# Editing a nanobody against a Bradyrhizobium NTF2-family protein

The starting design is a 115-residue nanobody that meets its target mainly through its CDR3 loop. The target is a nuclear transport factor 2 (NTF2) family protein from an unclassified Bradyrhizobium, possibly just one domain of it.

Target: MKKEEMMTINRDHAAAADHEAVARNVEAFRLAQIAADPKALSVLCSDDLSYSHSSGFLEDKAAFIANATDGKTEFLSIAYKDPTIKIVGPAAIVRFHWMAEMMTDGKKVANSLHILMNWLKQGDEWKLLSRSATKL

Starting design: EVQLVESGGGLVQTGDSLRLSCAASGSVLNTGAAAWFRQAPGKQRELVARVRISGVLEYADFAKVRFTISRDTAKQTVYLQMSSLRPEDTAVYYCAVDSLYVDYWGQGTQVTVSS

Computed backbone of the complex, before any changes:
Amino acid sequence: MKKEEMMTINRDHAAAADHEAVARNVEAFRLAQIAADPKALSVLCSDDLSYSHSSGFLEDKAAFIANATDGKTEFLSIAYKDPTIKIVGPAAIVRFHWMAEMMTDGKKVANSLHILMNWLKQGDEWKLLSRSATKL
Amino acid sequence: EVQLVESGGGLVQTGDSLRLSCAASGSVLNTGAAAWFRQAPGKQRELVARVRISGVLEYADFAKVRFTISRDTAKQTVYLQMSSLRPEDTAVYYCAVDSLYVDYWGQGTQVTVSS
């Protein structure tokens, strides 16, 4: 195997490993959001997080975790449909159709959004750097 | 518990003005975009006006000249000033707030414009 071919194979393995790591953290974030788990959310999010709701409301890491864990929203389910992950150096672009059911004021409510996430490799860990929602 | 309560509707004559109010509980307008919708009998619900968190205003074509949306976050109230009312403006008017992950809706207030 030529040196150039070996270097290409090594880059392909690194990209595949990064893709797998991002996919794991995306799933962990989905579960942490359902569980309203502040420790899990804190580990997954960058300290520089910018989290945008479909209303245009922006949250930093502390605000996002506080609002995600204050008990006012109870997620019964969150599904990520048709997810895609694109690794771009130390960045990952993740997109999916977000479908959720939640309890608000004793009523079951459903919502659907298109989500953009940007993950950043910080050291050996992929952290959520930004998330934005668009109404469908 | 978030509640939206509309008021100010009623029976008026063609050419009259009305001011609708939507009182929001808590601080939901701090995190939400507010809007007025209306629904006439037999028609689909339609947007009248929206105020985004940024302050950007959006109006339906029929509302651009005659209606003004405004917001007072200190009072947690959204207003719809309607002028030069016409019989085709007859509808139930609903306040809505899109906040975080949830759309909140009021029960509506009836506006009836007689010829």
């Amino acid at each position: 195997m030529k040196k150039e071919e070996m270097m290409t194979i090594n880059r392909d393995h690194a990209a595949a490993a990064d893709h797998e790591a991002v996919a794991r953290n995306v799933e962990a974030f989905r579960l942490a959001q359902i569980a309203a788990d502040p420790k899990a959310l804190s580990v997954l999010c960058s300290d520089d997080l910018s989290y945008s709701h479909s209303s245009g409301f922006l949250e930093d890491k502390a605000a996002f975790i506080a609002n995600a864990t204050d008990g006012k929203t109870e997620f019964l389910s969150i599904a990520y449909k048709d997810p895609t992950i694109k690794i771009v150096g130390p960045a990952a672009i993740v997109r999916f159709h977000w479908m959720a059911e939640m309890m608000t004021d004793g009523k079951k409510v459903a919502n659907s959004l298109h989500i953009l996430m940007n993950w950043l490799k910080q050291g050996d860990e992929w952290k959520l750097l930004s998330r934005s929602a668009t109404k469908l | 518990e978030v509640q939206l309560v509309e008021s100010g509707g009623g029976l008026v004559q063609t050419g009259d003005s009305l001011r609708l109010s939507c009182a929001a509980s808590g601080s939901v307008l701090n995190t939400g975009a507010a809007a007025w919708f209306r629904q006439a009998p037999g028609k689909q619900r339609e947007l009248v006006a929206r105020v985004r968190i940024s302050g950007v205003l959006e109006y339906a074509d029929f509302a651009k000249v005659r209606f003004t949306i405004s917001r007072d976050t200190a009072k947690q109230t959204v207003y719809l000033q309607m002028s030069s009312l016409r019989p085709e403006d007859t509808a139930v008017y609903y306040c809505a707030v899109d906040s975080l992950y949830v759309d909140y809706w009021g029960q509506g207030t009836q506006v009836t414009v007689s010829s």

All structures and outcomes here are computed from predicted interfaces, not measured. Numbering runs sequentially along each chain, without an antibody scheme.

In CDR3, Tyr101 hydrogen-bonds to the target's Gln33 and Tyr51, and through a backbone bond to Asn111, while packing against His53, Phe75, Trp98 and Met102. The binder's Leu100 rests on target His53 and Phe57, and its Asp98 and Asp103 form salt bridges with target Lys135. Thr31 in CDR1 and Ile53 in CDR2 contact the target's Ser55 and Phe57, and framework Glu1 lies against the like-charged target Asp105.

Each variant edits the binder and is compared with the template, the best design so far.

## Tyrosine 101 to glycine

Changing tyrosine 101 to glycine is disfavored by the calculation, and the variant has no reliable pose. Glycine removes both the ring that lies among the target's aromatic residues and the hydroxyl available to target Gln33 and Tyr51. It probably loosens CDR3 as well.

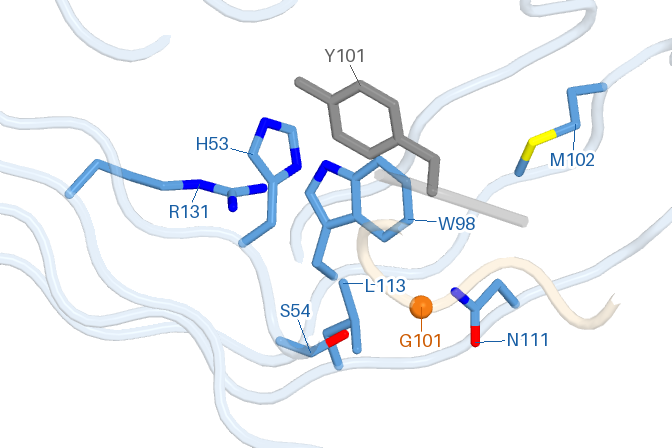
Tyrosine 101 to glycine, overlaid on the template's pose near target His53, Trp98 and Met102, with the old side chain gray, the new residue orange and target residues blue. Here and below, any dashes link polar atoms that lie close in one sampled model; a bond that most other predictions lack is treated as absent in the text.

## Valine 102 to leucine and aspartate 103 to histidine

With leucine at 102 and histidine at 103, the variant scores below the template. Val102 only grazes target Met102 and Thr104, whereas Asp103 pairs with target Lys135. Losing that negative charge may matter, but the placement is uncertain and the edits cannot be separated.

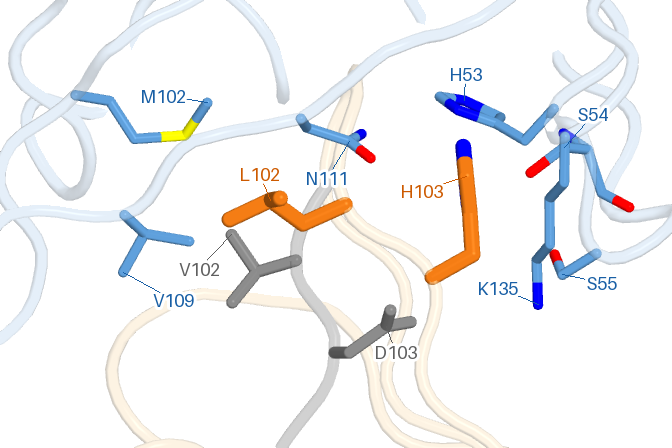
Valine 102 to leucine and aspartate 103 to histidine, with target Met102, Val109 and Lys135.

## Asparagine 30 to leucine and aspartate 103 to threonine

The modelled interaction gets weaker with leucine at 30 and threonine at 103, and no dependable pose emerges. Asn30, in CDR1, merely brushes target Phe57. Threonine cannot keep the salt bridge to target Lys135, though either edit could be responsible.

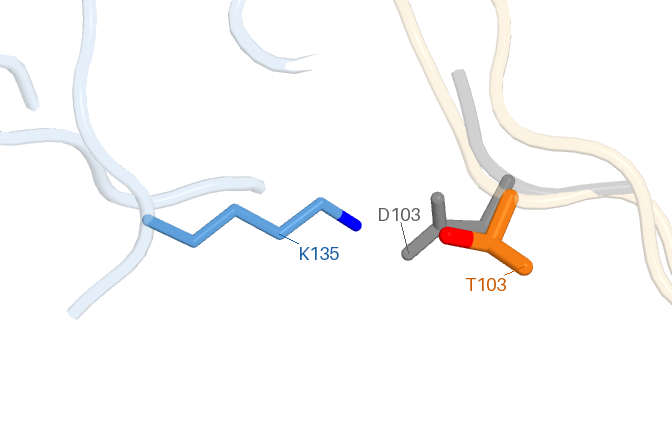
Aspartate 103 to threonine, overlaid on the template's pose beside target Lys135.

## Tyrosine 101 to asparagine

Asparagine in place of tyrosine 101 scores below the template and leaves the pose unresolved. Its amide can hydrogen-bond, but is short and offers little surface to target Phe75 and Trp98. Polarity alone seems insufficient here.

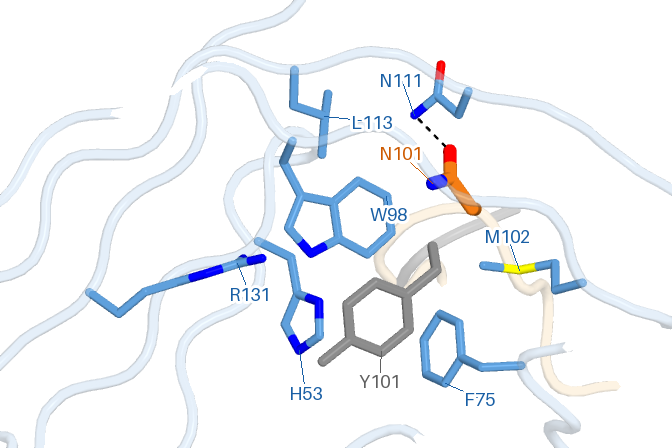
Tyrosine 101 to asparagine, with target His53, Phe75 and Trp98.

## Asparagine 30 to valine and alanine 33 to tyrosine

When CDR1 takes valine at 30 and tyrosine at 33, the modelled interface deteriorates. The original residues make only glancing contact, Asn30 with target Phe57 and Ala33 with target Ser55. A bulky tyrosine might crowd the Ser55 loop, but without a trustworthy pose this is conjecture.

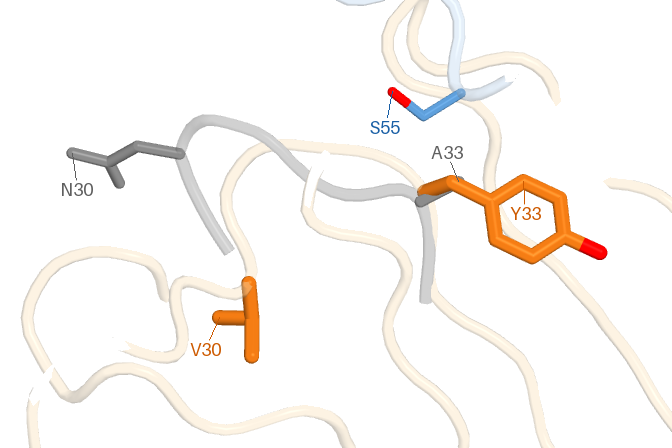
Alanine 33 to tyrosine and asparagine 30 to valine, overlaid on the template's pose near target Ser55.

## Threonine 31 to serine and tyrosine 101 to tryptophan

The calculation disfavors serine at 31 combined with tryptophan at 101, and cannot place the binder confidently. Serine lacks the methyl group that may help Thr31 pack on target Phe57. Tryptophan stays aromatic, but is wider than tyrosine and has no hydroxyl. Either difference could contribute.

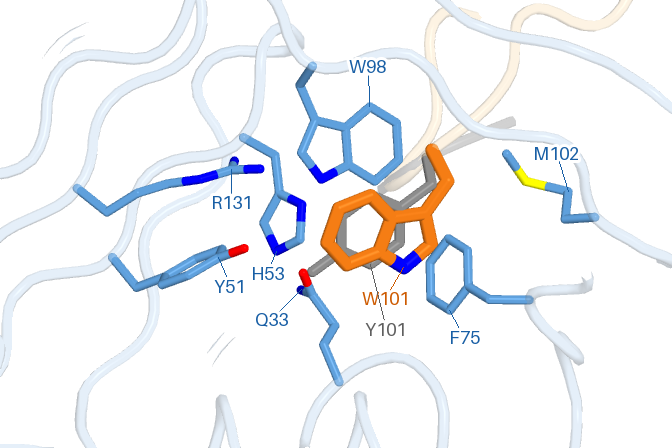
Tyrosine 101 to tryptophan, with target Gln33, Tyr51, Phe75 and Trp98.

## Valine 56 to asparagine and leucine 100 to phenylalanine

With asparagine at 56 and phenylalanine at 100, the modelled interaction gets much stronger, and this variant becomes the template. Position 56, in CDR2, has no consistent target contact before or after. Phe100 keeps leucine's packing on target His53 and Phe57 and also reaches Asn67, while the binder's Tyr101 now packs on target Tyr51.

A broad, flat ring should suit this partly aromatic patch. That makes Phe100 the likelier contributor, although neither edit is tested alone.

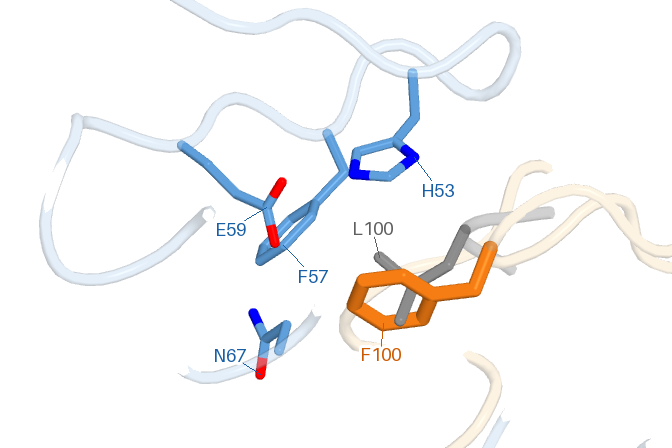
Leucine 100 to phenylalanine, with target His53, Phe57 and Asn67.

## Aspartate 103 to alanine and tyrosine 104 to tryptophan

Alanine at 103 together with tryptophan at 104 scores far below the template, with no settled pose. Alanine cannot pair with target Lys135, and tryptophan enlarges a residue that only skims target Thr104. Their separate costs are unknown.

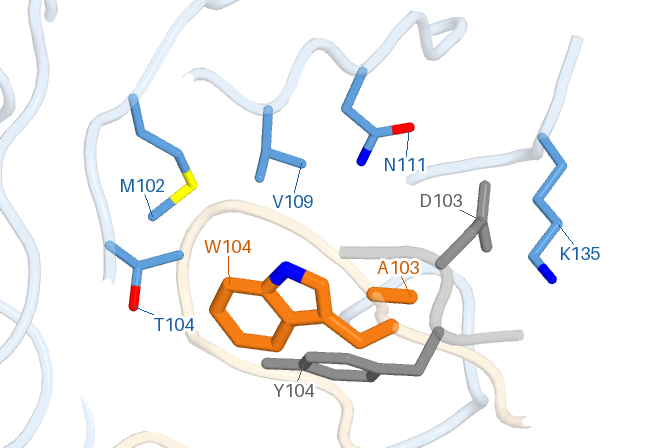
Aspartate 103 to alanine and tyrosine 104 to tryptophan, with target Thr104 and Lys135.

## Isoleucine 53 to valine

The modelled interface improves on changing isoleucine 53 to valine, and the edit is carried forward. In the template, Ile53 packs on target Ser55 and Gly56. Valine keeps these contacts, touches Phe57 and adds a backbone-to-backbone hydrogen bond with Ser55. Its shorter side chain may let CDR2 sit closer.

The binder's Arg52 also gains a hydrogen bond to the backbone of target Ser54, and Val102 packs on target Thr104, while Asp98 loses its packing on target Ser55.

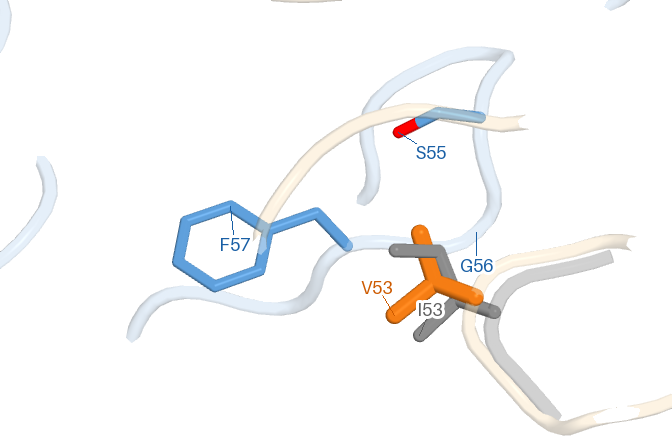
Isoleucine 53 to valine, with target Ser55, Gly56 and Phe57.

## Asparagine 30 to serine and phenylalanine 100 to arginine

Serine at 30 with arginine at 100 is strongly disfavored. Arg100 still packs on target His53 and Asn67 and forms a salt bridge with Glu59, but loses Phe57. Ser30 gives up asparagine's faint touch on that ring, and the binder's Val53 loses target Gly56. The new charge pair apparently does not make up for the combined losses.

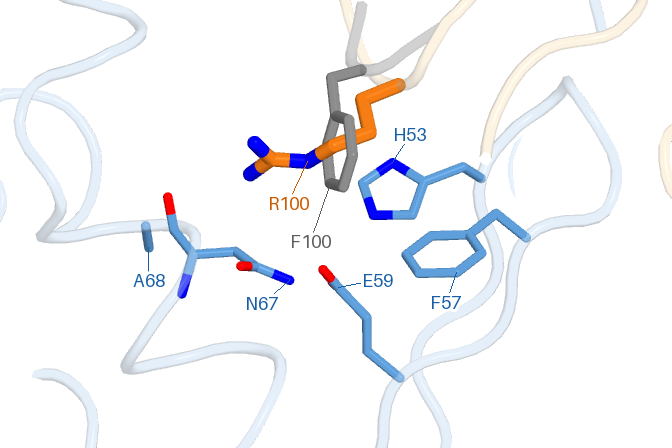
Phenylalanine 100 to arginine, with target His53, Phe57, Glu59 and Asn67.

## Tyrosine 101 to threonine

Changing tyrosine 101 to threonine makes the modelled interaction much weaker and the pose indeterminate. Threonine has a hydroxyl, but holds it near the backbone. It probably cannot reach target Gln33 and Tyr51 or fill the space the ring occupies.

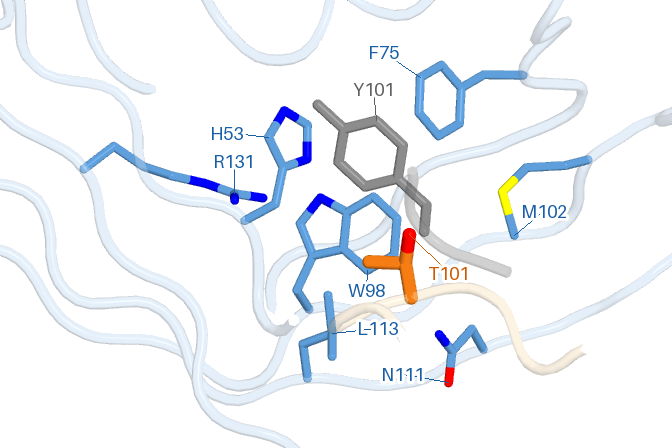
Tyrosine 101 to threonine, overlaid on the template's pose near target His53, Phe75 and Trp98.

## Arginine 52 to lysine

Lysine in place of arginine 52 scores above the template and is kept. Both residues are positively charged, and both hydrogen-bond from CDR2 to the backbone of target Ser54. Elsewhere, the binder's Glu1 gains a backbone hydrogen bond to target Asp105, and Val102 loses its packing on target Thr104. These shifts do not clearly explain the gain.

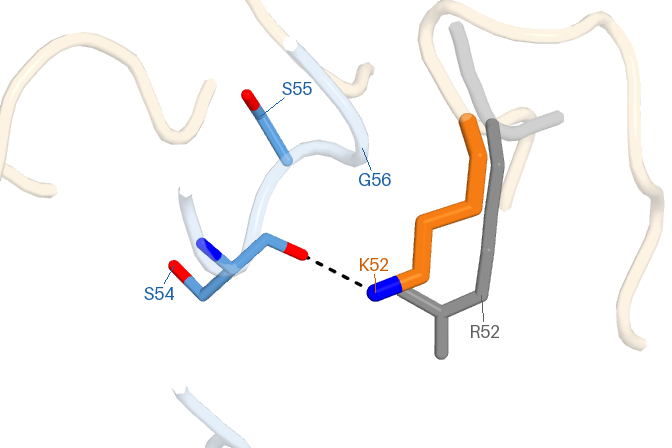
Arginine 52 to lysine, with target Ser54, Ser55 and Gly56.

## Aspartate 98 to lysine and tyrosine 101 to histidine

The modelled interface deteriorates sharply with lysine at 98 and histidine at 101, leaving no credible pose. In the template, Asp98 hydrogen-bonds to target Ser54, packs on Ser55 and pairs with Lys135, which a lysine would be expected to repel. Histidine offers a smaller ring than Tyr101, whose contacts now include target Thr73. Both edits are plausible causes.

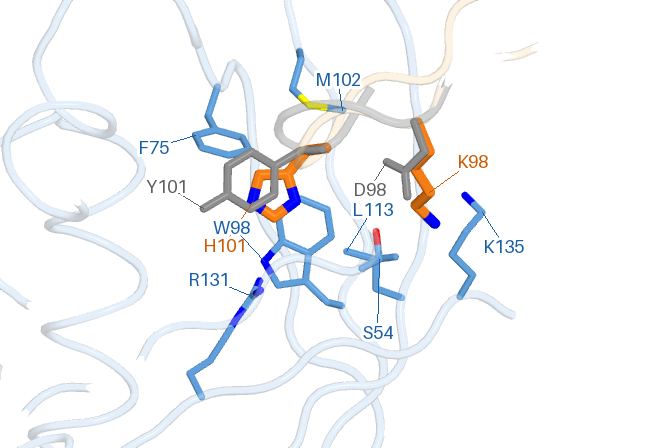
Aspartate 98 to lysine and tyrosine 101 to histidine, overlaid on the template's pose near target Ser54, Trp98 and Lys135.

## Aspartate 103 to tryptophan

Tryptophan in place of aspartate 103 scores far below the template. It packs on target Lys135, but the salt bridge is gone, as is the backbone hydrogen bond between binder Glu1 and target Asp105. This single edit suggests that the negative charge matters, consistent with the paired variants that remove it.

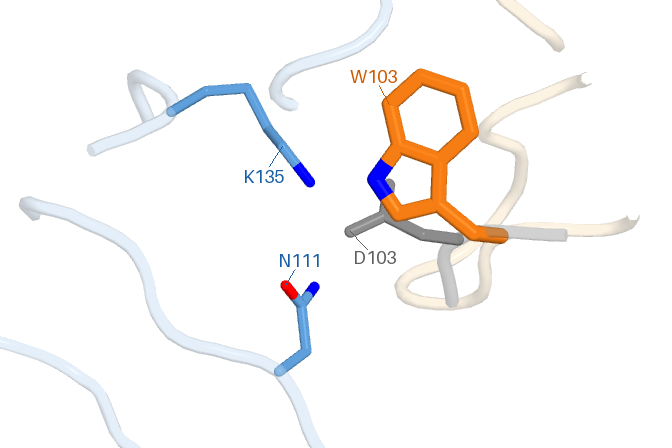
Aspartate 103 to tryptophan, with target Asn111 and Lys135.

## Phenylalanine 100 to arginine

On its own, phenylalanine 100 to arginine is heavily disfavored. Arginine retains target His53 but loses Phe57 and Asn67, and this time forms no salt bridge. New packing by binder Asp98 on target Lys135 and binder Val102 on target Thr104 does not compensate. Both arginine variants lose Phe57, suggesting that this patch prefers a hydrophobic partner.

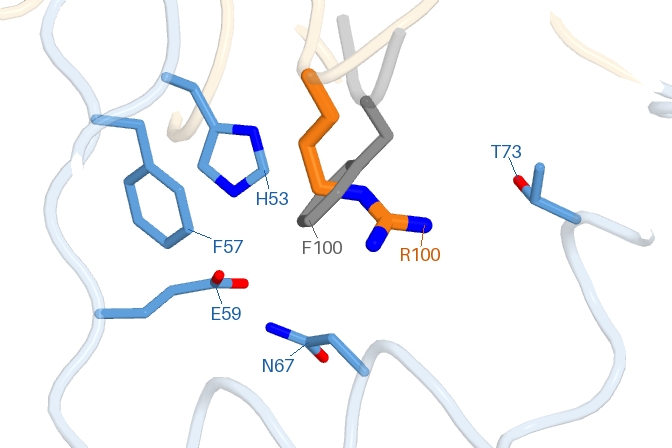
Phenylalanine 100 to arginine, with target His53, Phe57 and Asn67.

## Tyrosine 104 to glutamine

The modelled interaction gets far weaker when tyrosine 104 becomes glutamine, and the binder cannot be placed reliably. Tyr104 hardly contacts target Thr104, so its contacts do not account for this. The ring may instead support the shape of CDR3.

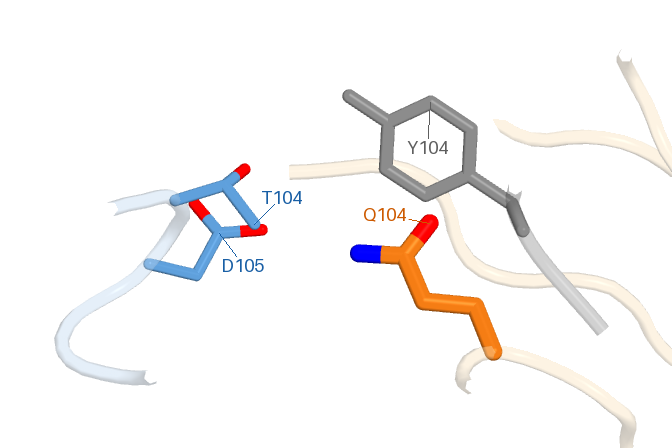
Tyrosine 104 to glutamine, overlaid on the template's pose near target Thr104 and Asp105.

## Aspartate 98 to valine and tyrosine 101 to arginine

Valine at 98 with arginine at 101 scores far below the template and yields no convincing pose. Valine's side chain can neither hydrogen-bond to target Ser54 nor pair with Lys135, and arginine brings a flexible, charged group to a largely aromatic site. The two effects cannot be disentangled.

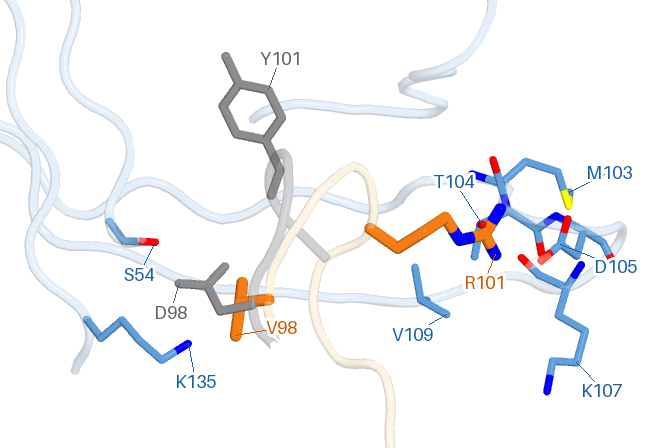
Aspartate 98 to valine and tyrosine 101 to arginine, overlaid on the template's pose, with target Ser54, Val109 and Lys135.

## The final design and what this target wants

The best design carries arginine 52 to lysine, isoleucine 53 to valine, valine 56 to asparagine and leucine 100 to phenylalanine. It scores far above the starting design, and its interface is predicted with moderate confidence.

Final design: EVQLVESGGGLVQTGDSLRLSCAASGSVLNTGAAAWFRQAPGKQRELVARVKVSGNLEYADFAKVRFTISRDTAKQTVYLQMSSLRPEDTAVYYCAVDSFYVDYWGQGTQVTVSS

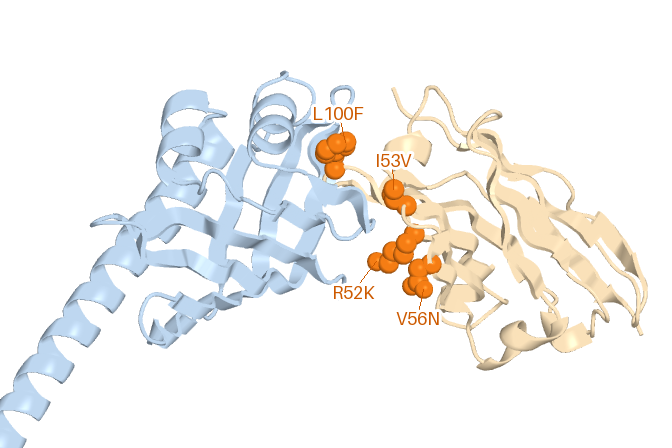
The final complex, with the target pale blue, the binder pale orange and the side chains that differ from the start as orange spheres.

The predictions favor an aromatic pair in CDR3. Tyrosine at 101 combines packing against target His53, Phe75, Trp98 and Met102 with hydrogen bonds to Gln33 and Tyr51, and every variant replacing it scores lower. Phenylalanine at 100 covers target His53, Phe57 and Asn67.

They also favor negative charge facing target Lys135, from binder Asp103 and probably Asp98, which is only edited alongside Tyr101. Along the target's Ser54 to Phe57 stretch, they prefer compact valine at binder position 53 and lysine over arginine at 52, with Thr31 retaining its backbone hydrogen bond to target Ser55.

The calculation argues against small residues at 101, arginine at 100, trading the charge at 103 for bulk, and glutamine at 104, where even a residue with little target contact appears to matter.